The target is an HPt domain-containing protein from Paracoccaceae. HPt domains typically relay phosphoryl groups in bacterial signaling. The binder is a nanobody, a single antibody domain that reaches its target mainly through three loops, CDR1 to CDR3.

Target sequence: MAQVSRLRCDEAMALDPARLVVLYAELGQDAAERVISAAMEDLAGHLNMLEDAATIGHRTRLRRTIAEICVLAEQVGLTSMVRVARHLAQCVEQDDPIAQSAVMARLGRIAERSLTEVWDLGDLSS

Starting nanobody sequence: QVQLVESGGGLVQAEGSLRLSCLVSGDIFDDYTKGWYRQAPGKQREFVARIYLDGSLKYADSVRGRFTISKDNSKKTLYLQMGSLQPEDTAVYYCRLLGFRSYWGQGTQVTVSS

Modelled complex:
């Protein structure tokens, strides 16, 4: 109960915009947007693959997909998403299907918020 | 293919009301975050309102209390009820679906005369 409440507070922090600002500064507008868009599309694809792997109980694919989600999310500064994905990996290693299901749902909610914020930040001008 | 088609725009007097609709073709409506944006002449496109998958809502400060976003999943339609309209609300209004992809409508013009 208390641990779930603490995770929900952390899950409200969808992204760290400083990471995106660094990408724009280093690569320029066009190149940064291409990197961000590619990462967002890959991330969305991996979230879909994660749901499929969980449905059929494919544990090796679950681990791999979670790891790839962490890499992609970290690239664009989705810090809450990385934290929840790491928690999901722990649930898979502990073979705890009830916790796995709850953390999967939490990941979906955080991903939704993160994706919308990234798309909105892509329209930024200084 | 996914298409977003806005309707309900037009010319209205200040303090008037309009209801915008966005009909979504394709089977993605239920699974995507939904929002309205607008672009006034000579300005950048700006966020207006959003409805998330869990039903929670977000509004730009400039429209809070005057605009209401809603949806009808059975009709695959997103709505924006706009009240107490002012000339500053004059813009092209766009619906948007947000998920692993972002889809835009073509826009509908709203013009508020004094």
């Amino acid at each position: 109960m208390a641990q779930v409440s603490r995770l929900r507070c952390d899950e409200a922090m969808a992204l760290d915009p400083a990471r995106l600002v660094v990408l724009y500064a280093e690569l320029g507008q066009d190149a940064a947007e291409r990197v961000i868009s590619a990462a967002m599309e890959d991330l969305a694809g991996h979230l879909n693959m994660l749901e499929d792997a969980a449905t059929i109980g494919h544990r090796t694919r679950l681990r791999r997909t979670i790891a790839e989600i962490c890499v992609l999310a970290e690239q664009v500064g989705l810090t809450s998403m990385v934290r929840v994905a790491r928690h999901l990996a722990q649930c898979v290693e502990q073979d705890d299907p009830i916790a796995q299901s709850a953390v999967m749902a939490r990941l979906g909610r955080i991903a939704e918020r993160s994706l919308t914020e990234v798309w909105d930040l892509g329209d930024l001008s200084s | 293919q996914v298409q977003l088609v806005e309707s309900g725009g037009g010319l209205v007097q200040a303090e008037g009301s309009l209801r915008l609709s966005c009909l979504v073709s394709g089977d993605i409506f239920d699974d995507y975050t939904k929002g309205w944006y607008r672009q006034a002449p000579g300005k950048q496109r700006e966020f207006v309102a959003r409805i998330y998958l869990d039903g929670s809502l977000k509004y730009a400060d400039s429209v809070r209390g005057r605009f209401t976003i809603s949806k009808d999943n059975s009709k695959k339609t997103l709505y924006l009820q706009m009240g107490s309209l002012q000339p500053e609300d004059t813009a092209v209004y766009y619906c948007r679906l947000l998920g692993f992809r972002s889809y835009w409508g073509q826009g509908t013009q709203v013009t508020v005369s004094s």

Numbering runs sequentially along each chain as shown, not by an antibody scheme. All structures and binding effects here come from a prediction model's own assessment of the interface; none is measured.

The site on the target is almost entirely helical. It is rich in acid, with E33, E41, E112, D120 and D123, while R109 and R113 add positive charge. Between them lie greasy or aromatic residues: M40, L115, W119 and L124. A binder here has to satisfy charge and cover hydrophobic surface at once. Each mutant below is built on the working design, meaning the best one so far.

## Mutant 1: R96D/F100Y

Both mutations fall in the binder's CDR3. R96 lies against the target's W119 and forms a salt bridge with its D120. F100 makes only light contact with the target's M40, E41, L115 and W119.

Basically, R96D/F100Y pushes predicted binding downward, so the working design stays as it is. The model settles on no reliable placement for either new side chain. A likely factor is charge: D96 swaps a partner for the target's acids for another acid. The two mutations are not separated here, so F100Y may contribute too.

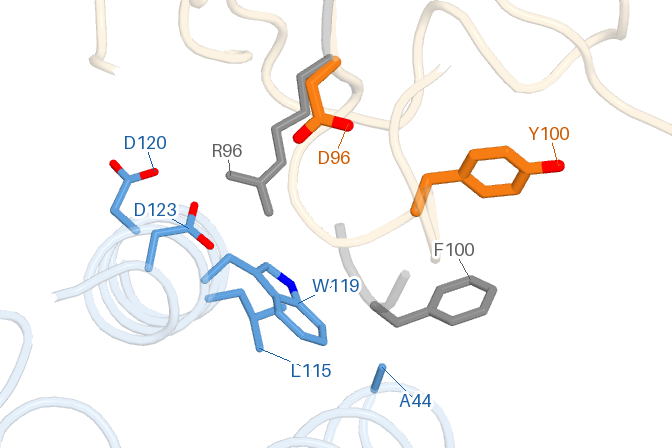
Close-up of R96D and F100Y, with the old side chains in gray, the new ones in orange and target residues A44, L115, W119, D120 and D123 in blue, laid onto the earlier design's pose. In every panel, a dashed line is a polar contact in that particular model; a bond that most other predictions lack is treated as absent in the text.

## Mutant 2: L53T

L53 sits in the binder's CDR2. Its backbone hydrogen-bonds to the target's E112, and its side chain rests against the same residue.

Evaluated L53T. This binder is predicted to bind more strongly than the working design, and T53 is carried forward. The backbone bond and the packing remain, and the threonine side chain adds a hydrogen bond to E112. A polar side chain probably suits this charged neighbor better than leucine does.

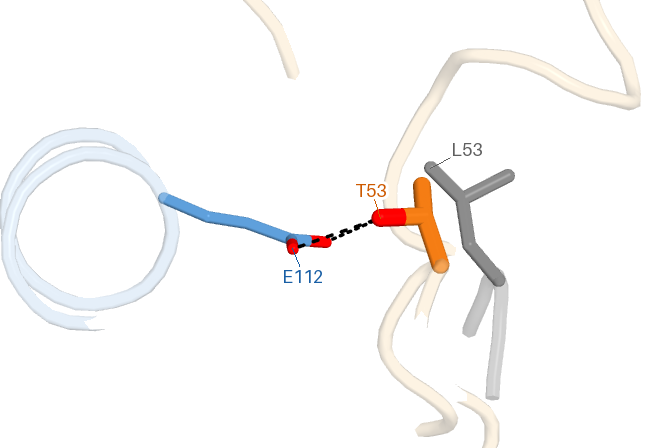
Close-up of L53T beside target residue E112.

## Mutant 3: Y52R/G99R

Y52, in CDR2, lies against the target's E112 and R113. G99, in CDR3, offers a backbone hydrogen bond to the target's W119. Both become arginine.

Y52R/G99R, when placed in the working design, is predicted to shift binding unfavorably, and by a large margin. The working design is unchanged. Neither arginine gets a dependable placement. R52 would probably bring positive charge toward the target's R113, but this mutant cannot say how the loss divides between the two positions.

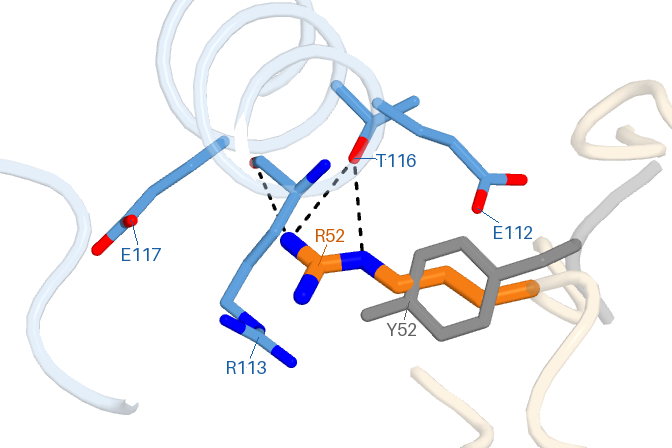
Close-up of Y52R near target residues E112, R113, T116 and E117.

## Mutant 4: T33Y

T33 belongs to CDR1. It hydrogen-bonds to the target's E112 and nestles against T116.

The sequence containing T33Y is predicted to bind the target more loosely, so T33 stays. The model gives Y33 no trustworthy position, leaving no new contacts to read. Size is a plausible cause, since tyrosine is far bulkier than threonine.

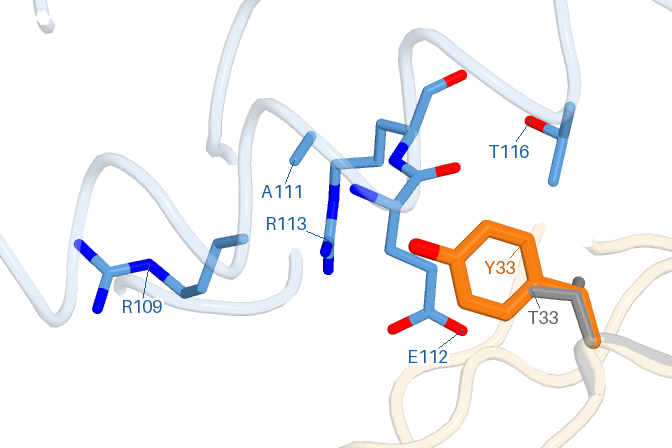
Close-up of T33Y with target residues R109, A111, E112, R113 and T116, laid onto the earlier design's pose.

## Mutant 5: S102A

S102, in CDR3, rests against the target's W119. The mutation removes its hydroxyl group.

The predicted binding outcome for S102A, with the working design as the point of comparison, is roughly a wash, and S102 is kept. A102 still touches W119, although the binder's R96 loses its own packing there. The serine hydroxyl probably contributes little at this spot.

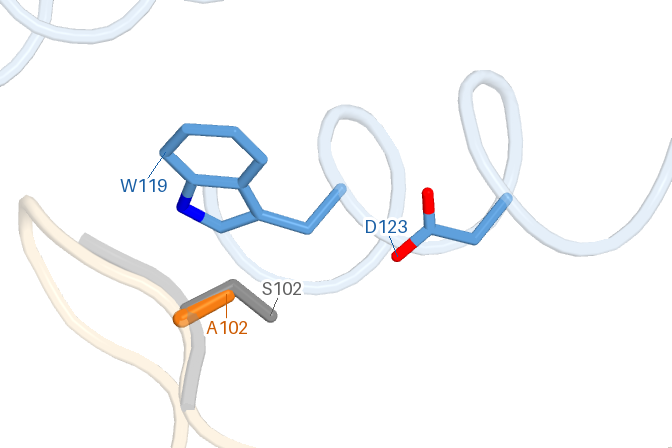
Close-up of S102A near target residues W119 and D123.

## Mutant 6: Y52F

This mutation returns to Y52 in CDR2, which lies against the target's E112 and R113. Phenylalanine keeps the ring and drops the hydroxyl.

Introduced into the working design, Y52F produces essentially no net change in predicted binding, so Y52 remains. F52 covers the same two target residues. The ring, rather than the hydroxyl, is probably what matters.

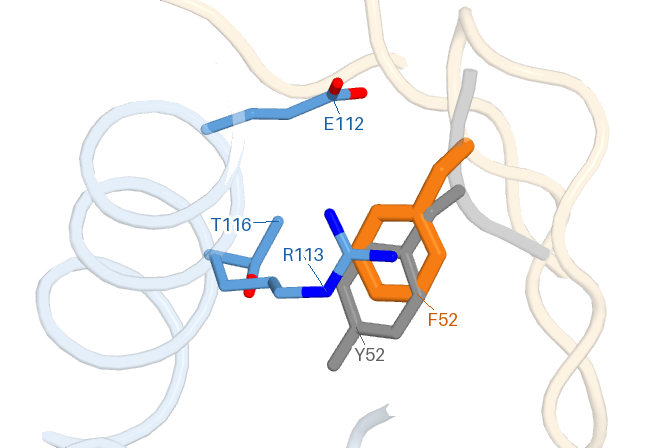
Close-up of Y52F with target residues E112, R113 and T116.

## Mutant 7: Y52L

The same tyrosine, with the same contacts to the target's E112 and R113, now becomes leucine: still hydrophobic, but no longer aromatic.

Basically, Y52L pushes predicted binding sharply downward, and Y52 stays. L52 has no reliable placement. Set beside Y52F, this suggests that greasiness alone is not enough and that an aromatic ring is needed.

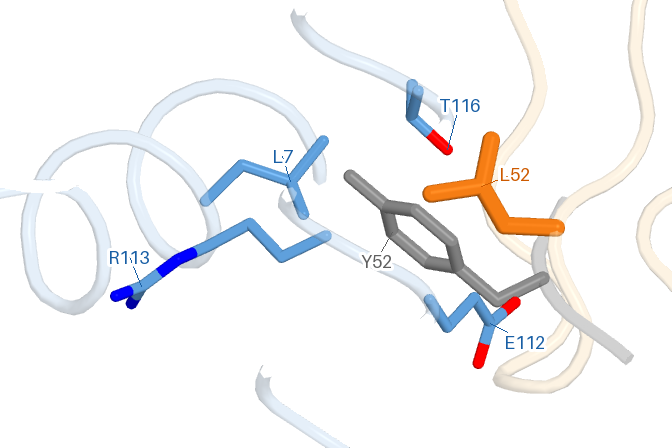
Close-up of Y52L with target residues L7, E112, R113 and T116.

## Mutant 8: F100A

In the working design, CDR3 residue F100 lies against the target's M40 and E41. Alanine cuts the side chain down to a single methyl group.

Evaluated F100A. This binder is predicted to bind more strongly than the working design, and A100 is carried forward. A100 touches E41 only. Elsewhere, the binder's R101 gains a salt bridge with E41 and Y37 gains packing against L124, while R96 loses its contact with W119. The smaller side chain may leave room for R101 to reach the acid.

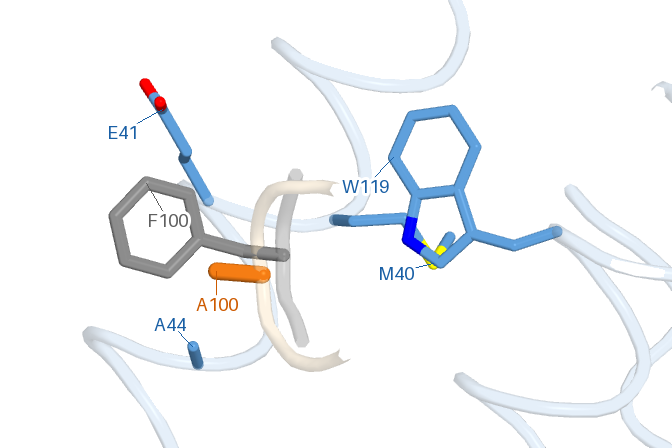
Close-up of F100A near target residues M40, E41, A44 and W119.

## Mutant 9: R96K/L98E

Both mutations are in CDR3. R96 forms a salt bridge with the target's D120, and L98 lies against T116 and W119.

R96K/L98E, when placed in the working design, is predicted to leave binding about where it was, so neither mutation is kept. K96 forms salt bridges with both D120 and D123. E98 keeps the old leucine's contacts but puts negative charge close to D120. A gain at one position may offset a cost at the other, though the pair cannot show it.

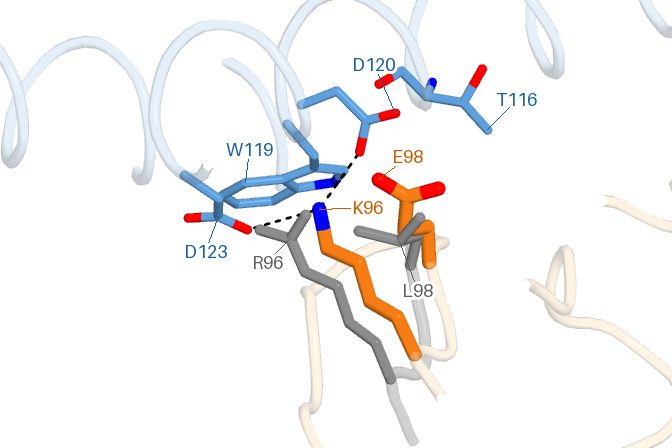
Close-up of R96K and L98E with target residues T116, W119, D120 and D123.

## Mutant 10: D54T/S102G

D54, in CDR2, forms a salt bridge with the target's R113. S102, in CDR3, rests against W119.

The sequence containing D54T/S102G is predicted to bind the target much more loosely, and the working design stands. Neither new residue is placed with confidence. Threonine has no charge to pair with R113, a likely part of the loss. S102A made little difference, which points toward position 54, but glycine is not alanine and the case stays open.

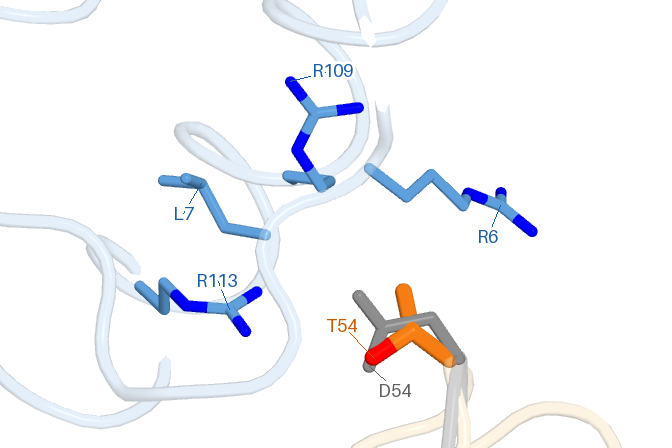
Close-up of D54T with target residues R6, L7, R109 and R113, laid onto the earlier design's pose.

## Mutant 11: K58D

K58 lies in CDR2 and makes only glancing contact with the target's E117. The mutation reverses its charge.

The predicted binding outcome for K58D, compared with the working design, is close to a wash, so K58 stays. D58 holds no steady contact with the target, and the binder's T33 loses its packing against T116. The original contact was probably too slight for its charge to matter much.

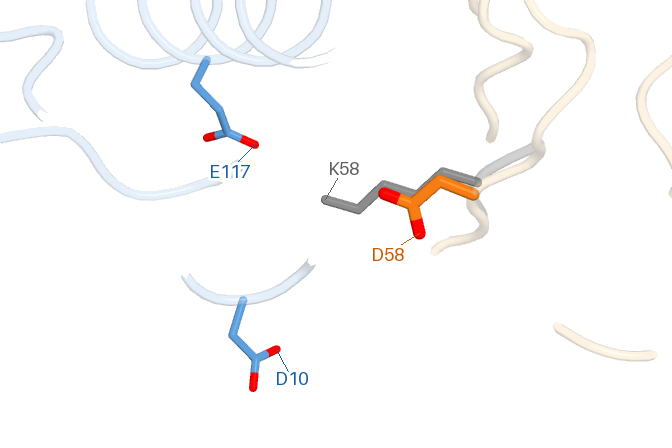
Close-up of K58D with target residues D10 and E117.

## Mutant 12: L98T/S102R

In CDR3, L98 lies against the target's T116 and W119, and S102 against W119. One mutation trims a greasy side chain; the other adds a long, positive one.

Introduced into the working design, L98T/S102R produces a gain in predicted binding, and both mutations are carried forward. R102 forms salt bridges with E33 and D123 while still covering W119. T98 keeps W119 but drops T116, and the binder's T33 and Y37 lose some packing. The new charge pairs are the likeliest source of the gain, though L98T was not tested apart.

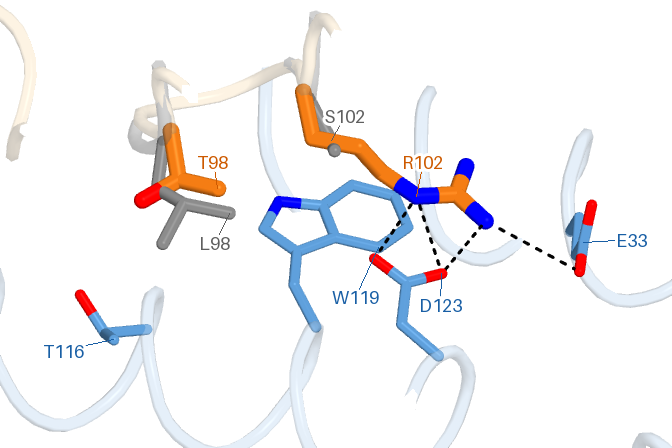
Close-up of L98T and S102R with target residues E33, T116, W119 and D123.

## Mutant 13: Y52R

Y52R now appears on its own, replacing the tyrosine that lies against the target's E112 and R113.

Basically, Y52R pushes predicted binding far downward, and Y52 stays. R52 touches the same two residues but sets like charge near R113. Around it, the binder's D54 loses its salt bridge with R113, S56 its hydrogen bond to R113, and R45 its packing against L124. Repulsion, together with the missing ring, probably explains the drop.

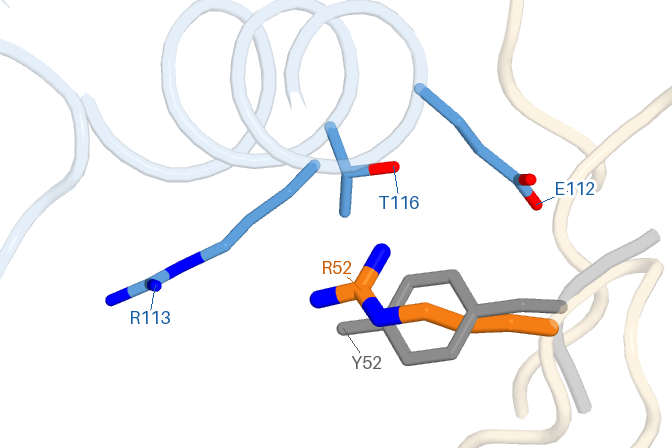
Close-up of Y52R with target residues E112, R113 and T116.

## Mutant 14: T53N

T53, in CDR2, hydrogen-bonds to the target's E112 through both backbone and side chain, and rests against it.

Evaluated T53N. This binder is predicted to bind about as strongly as the working design, so T53 is kept. N53 retains the backbone bond and the packing but not the side chain's bond. That extra bond is probably not decisive; a polar residue seems to suffice.

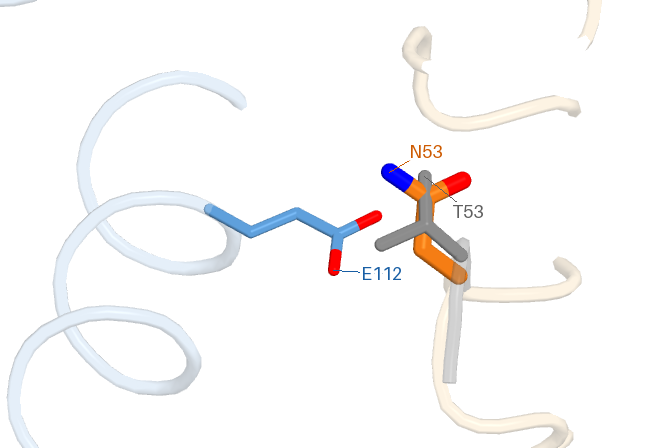
Close-up of T53N beside target residue E112.

## Mutant 15: T33R

T33, in CDR1, hydrogen-bonds to the target's E112 and rests against it. Arginine brings length and positive charge.

T33R, when placed in the working design, is predicted to shift binding unfavorably by a large margin, and T33 stays. Yet R33 forms a salt bridge with E112 and also touches L115, so the contacts do not explain the loss. Bulk is a possible cause, as with T33Y.

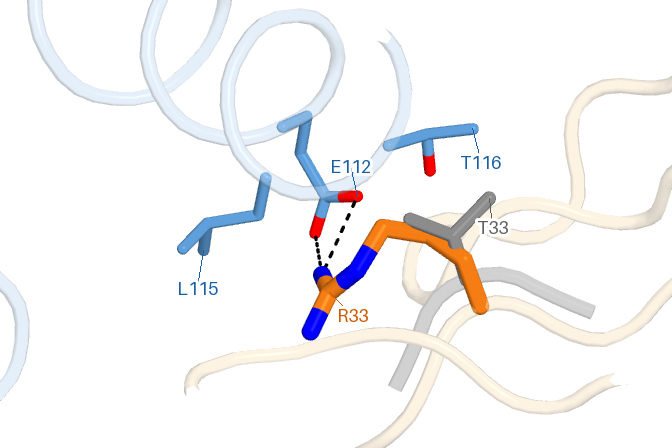
Close-up of T33R with target residues E112, L115 and T116.

## Mutant 16: G99L

G99, in CDR3, makes a backbone hydrogen bond to the target's W119. Leucine adds a side chain to that backbone.

The sequence containing G99L is predicted to bind the target with nearly unchanged tightness, so G99 stays. L99 keeps the backbone bond and gains no listed contact, which fits the flat result.

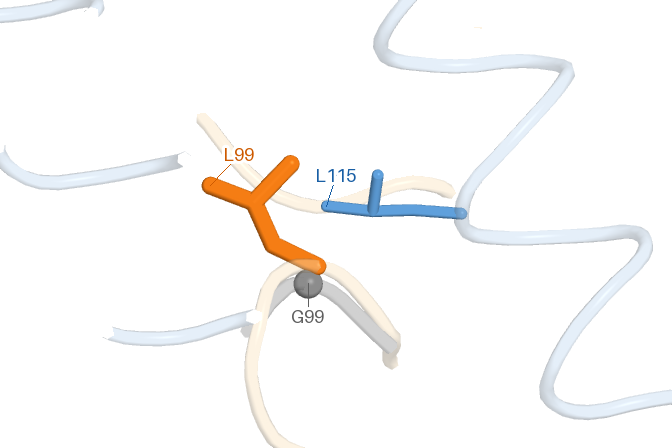
Close-up of G99L near target residue L115.

## The final design

The best design overall is the working design that emerged from L98T/S102R. It carries L53T, F100A, L98T and S102R, and is predicted to bind far better than the start, with moderate confidence in its interface.

Final nanobody sequence: QVQLVESGGGLVQAEGSLRLSCLVSGDIFDDYTKGWYRQAPGKQREFVARIYTDGSLKYADSVRGRFTISKDNSKKTLYLQMGSLQPEDTAVYYCRLTGARRYWGQGTQVTVSS

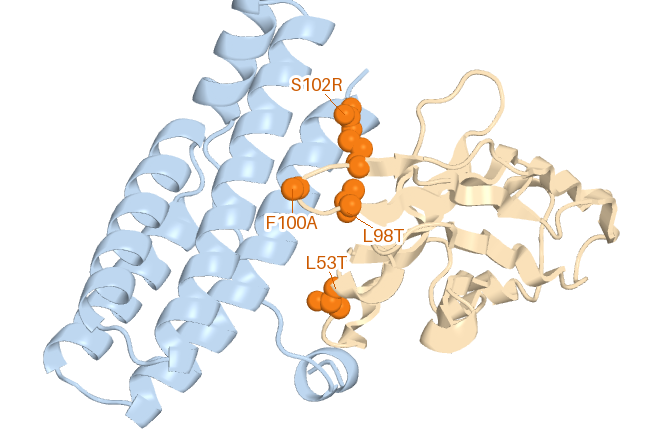
The whole final complex, with the target in pale blue, the binder in pale orange and the side chains that differ from the start as orange spheres.

## What this target wants from a binder

The predictions favor an aromatic residue at binder position 52, against the target's E112 and R113: tyrosine and phenylalanine serve equally, while leucine and arginine cost heavily. Next to it, position 53 favors a small polar side chain over leucine. Position 33 favors threonine over anything bulky, even a residue able to pair with E112. An acid at position 54 appears valuable opposite R113, though it was only tested alongside another change.

In CDR3, the predictions favor positive charge facing the target's acids. R102 reaches E33 and D123, though it was tested only with T98. R96 pairs with D120 and D123; lysine seems workable there, and aspartate looks unwise, but both were tested in pairs. Position 100 favors alanine over phenylalanine. Position 99 tolerates leucine while its backbone holds W119, and position 58 matters little.

The broad lesson is to match the acids with well-placed positive charge, keep such charge away from R113, and avoid bulk where the fit is close. A new salt bridge alone does not guarantee a better prediction, as T33R shows.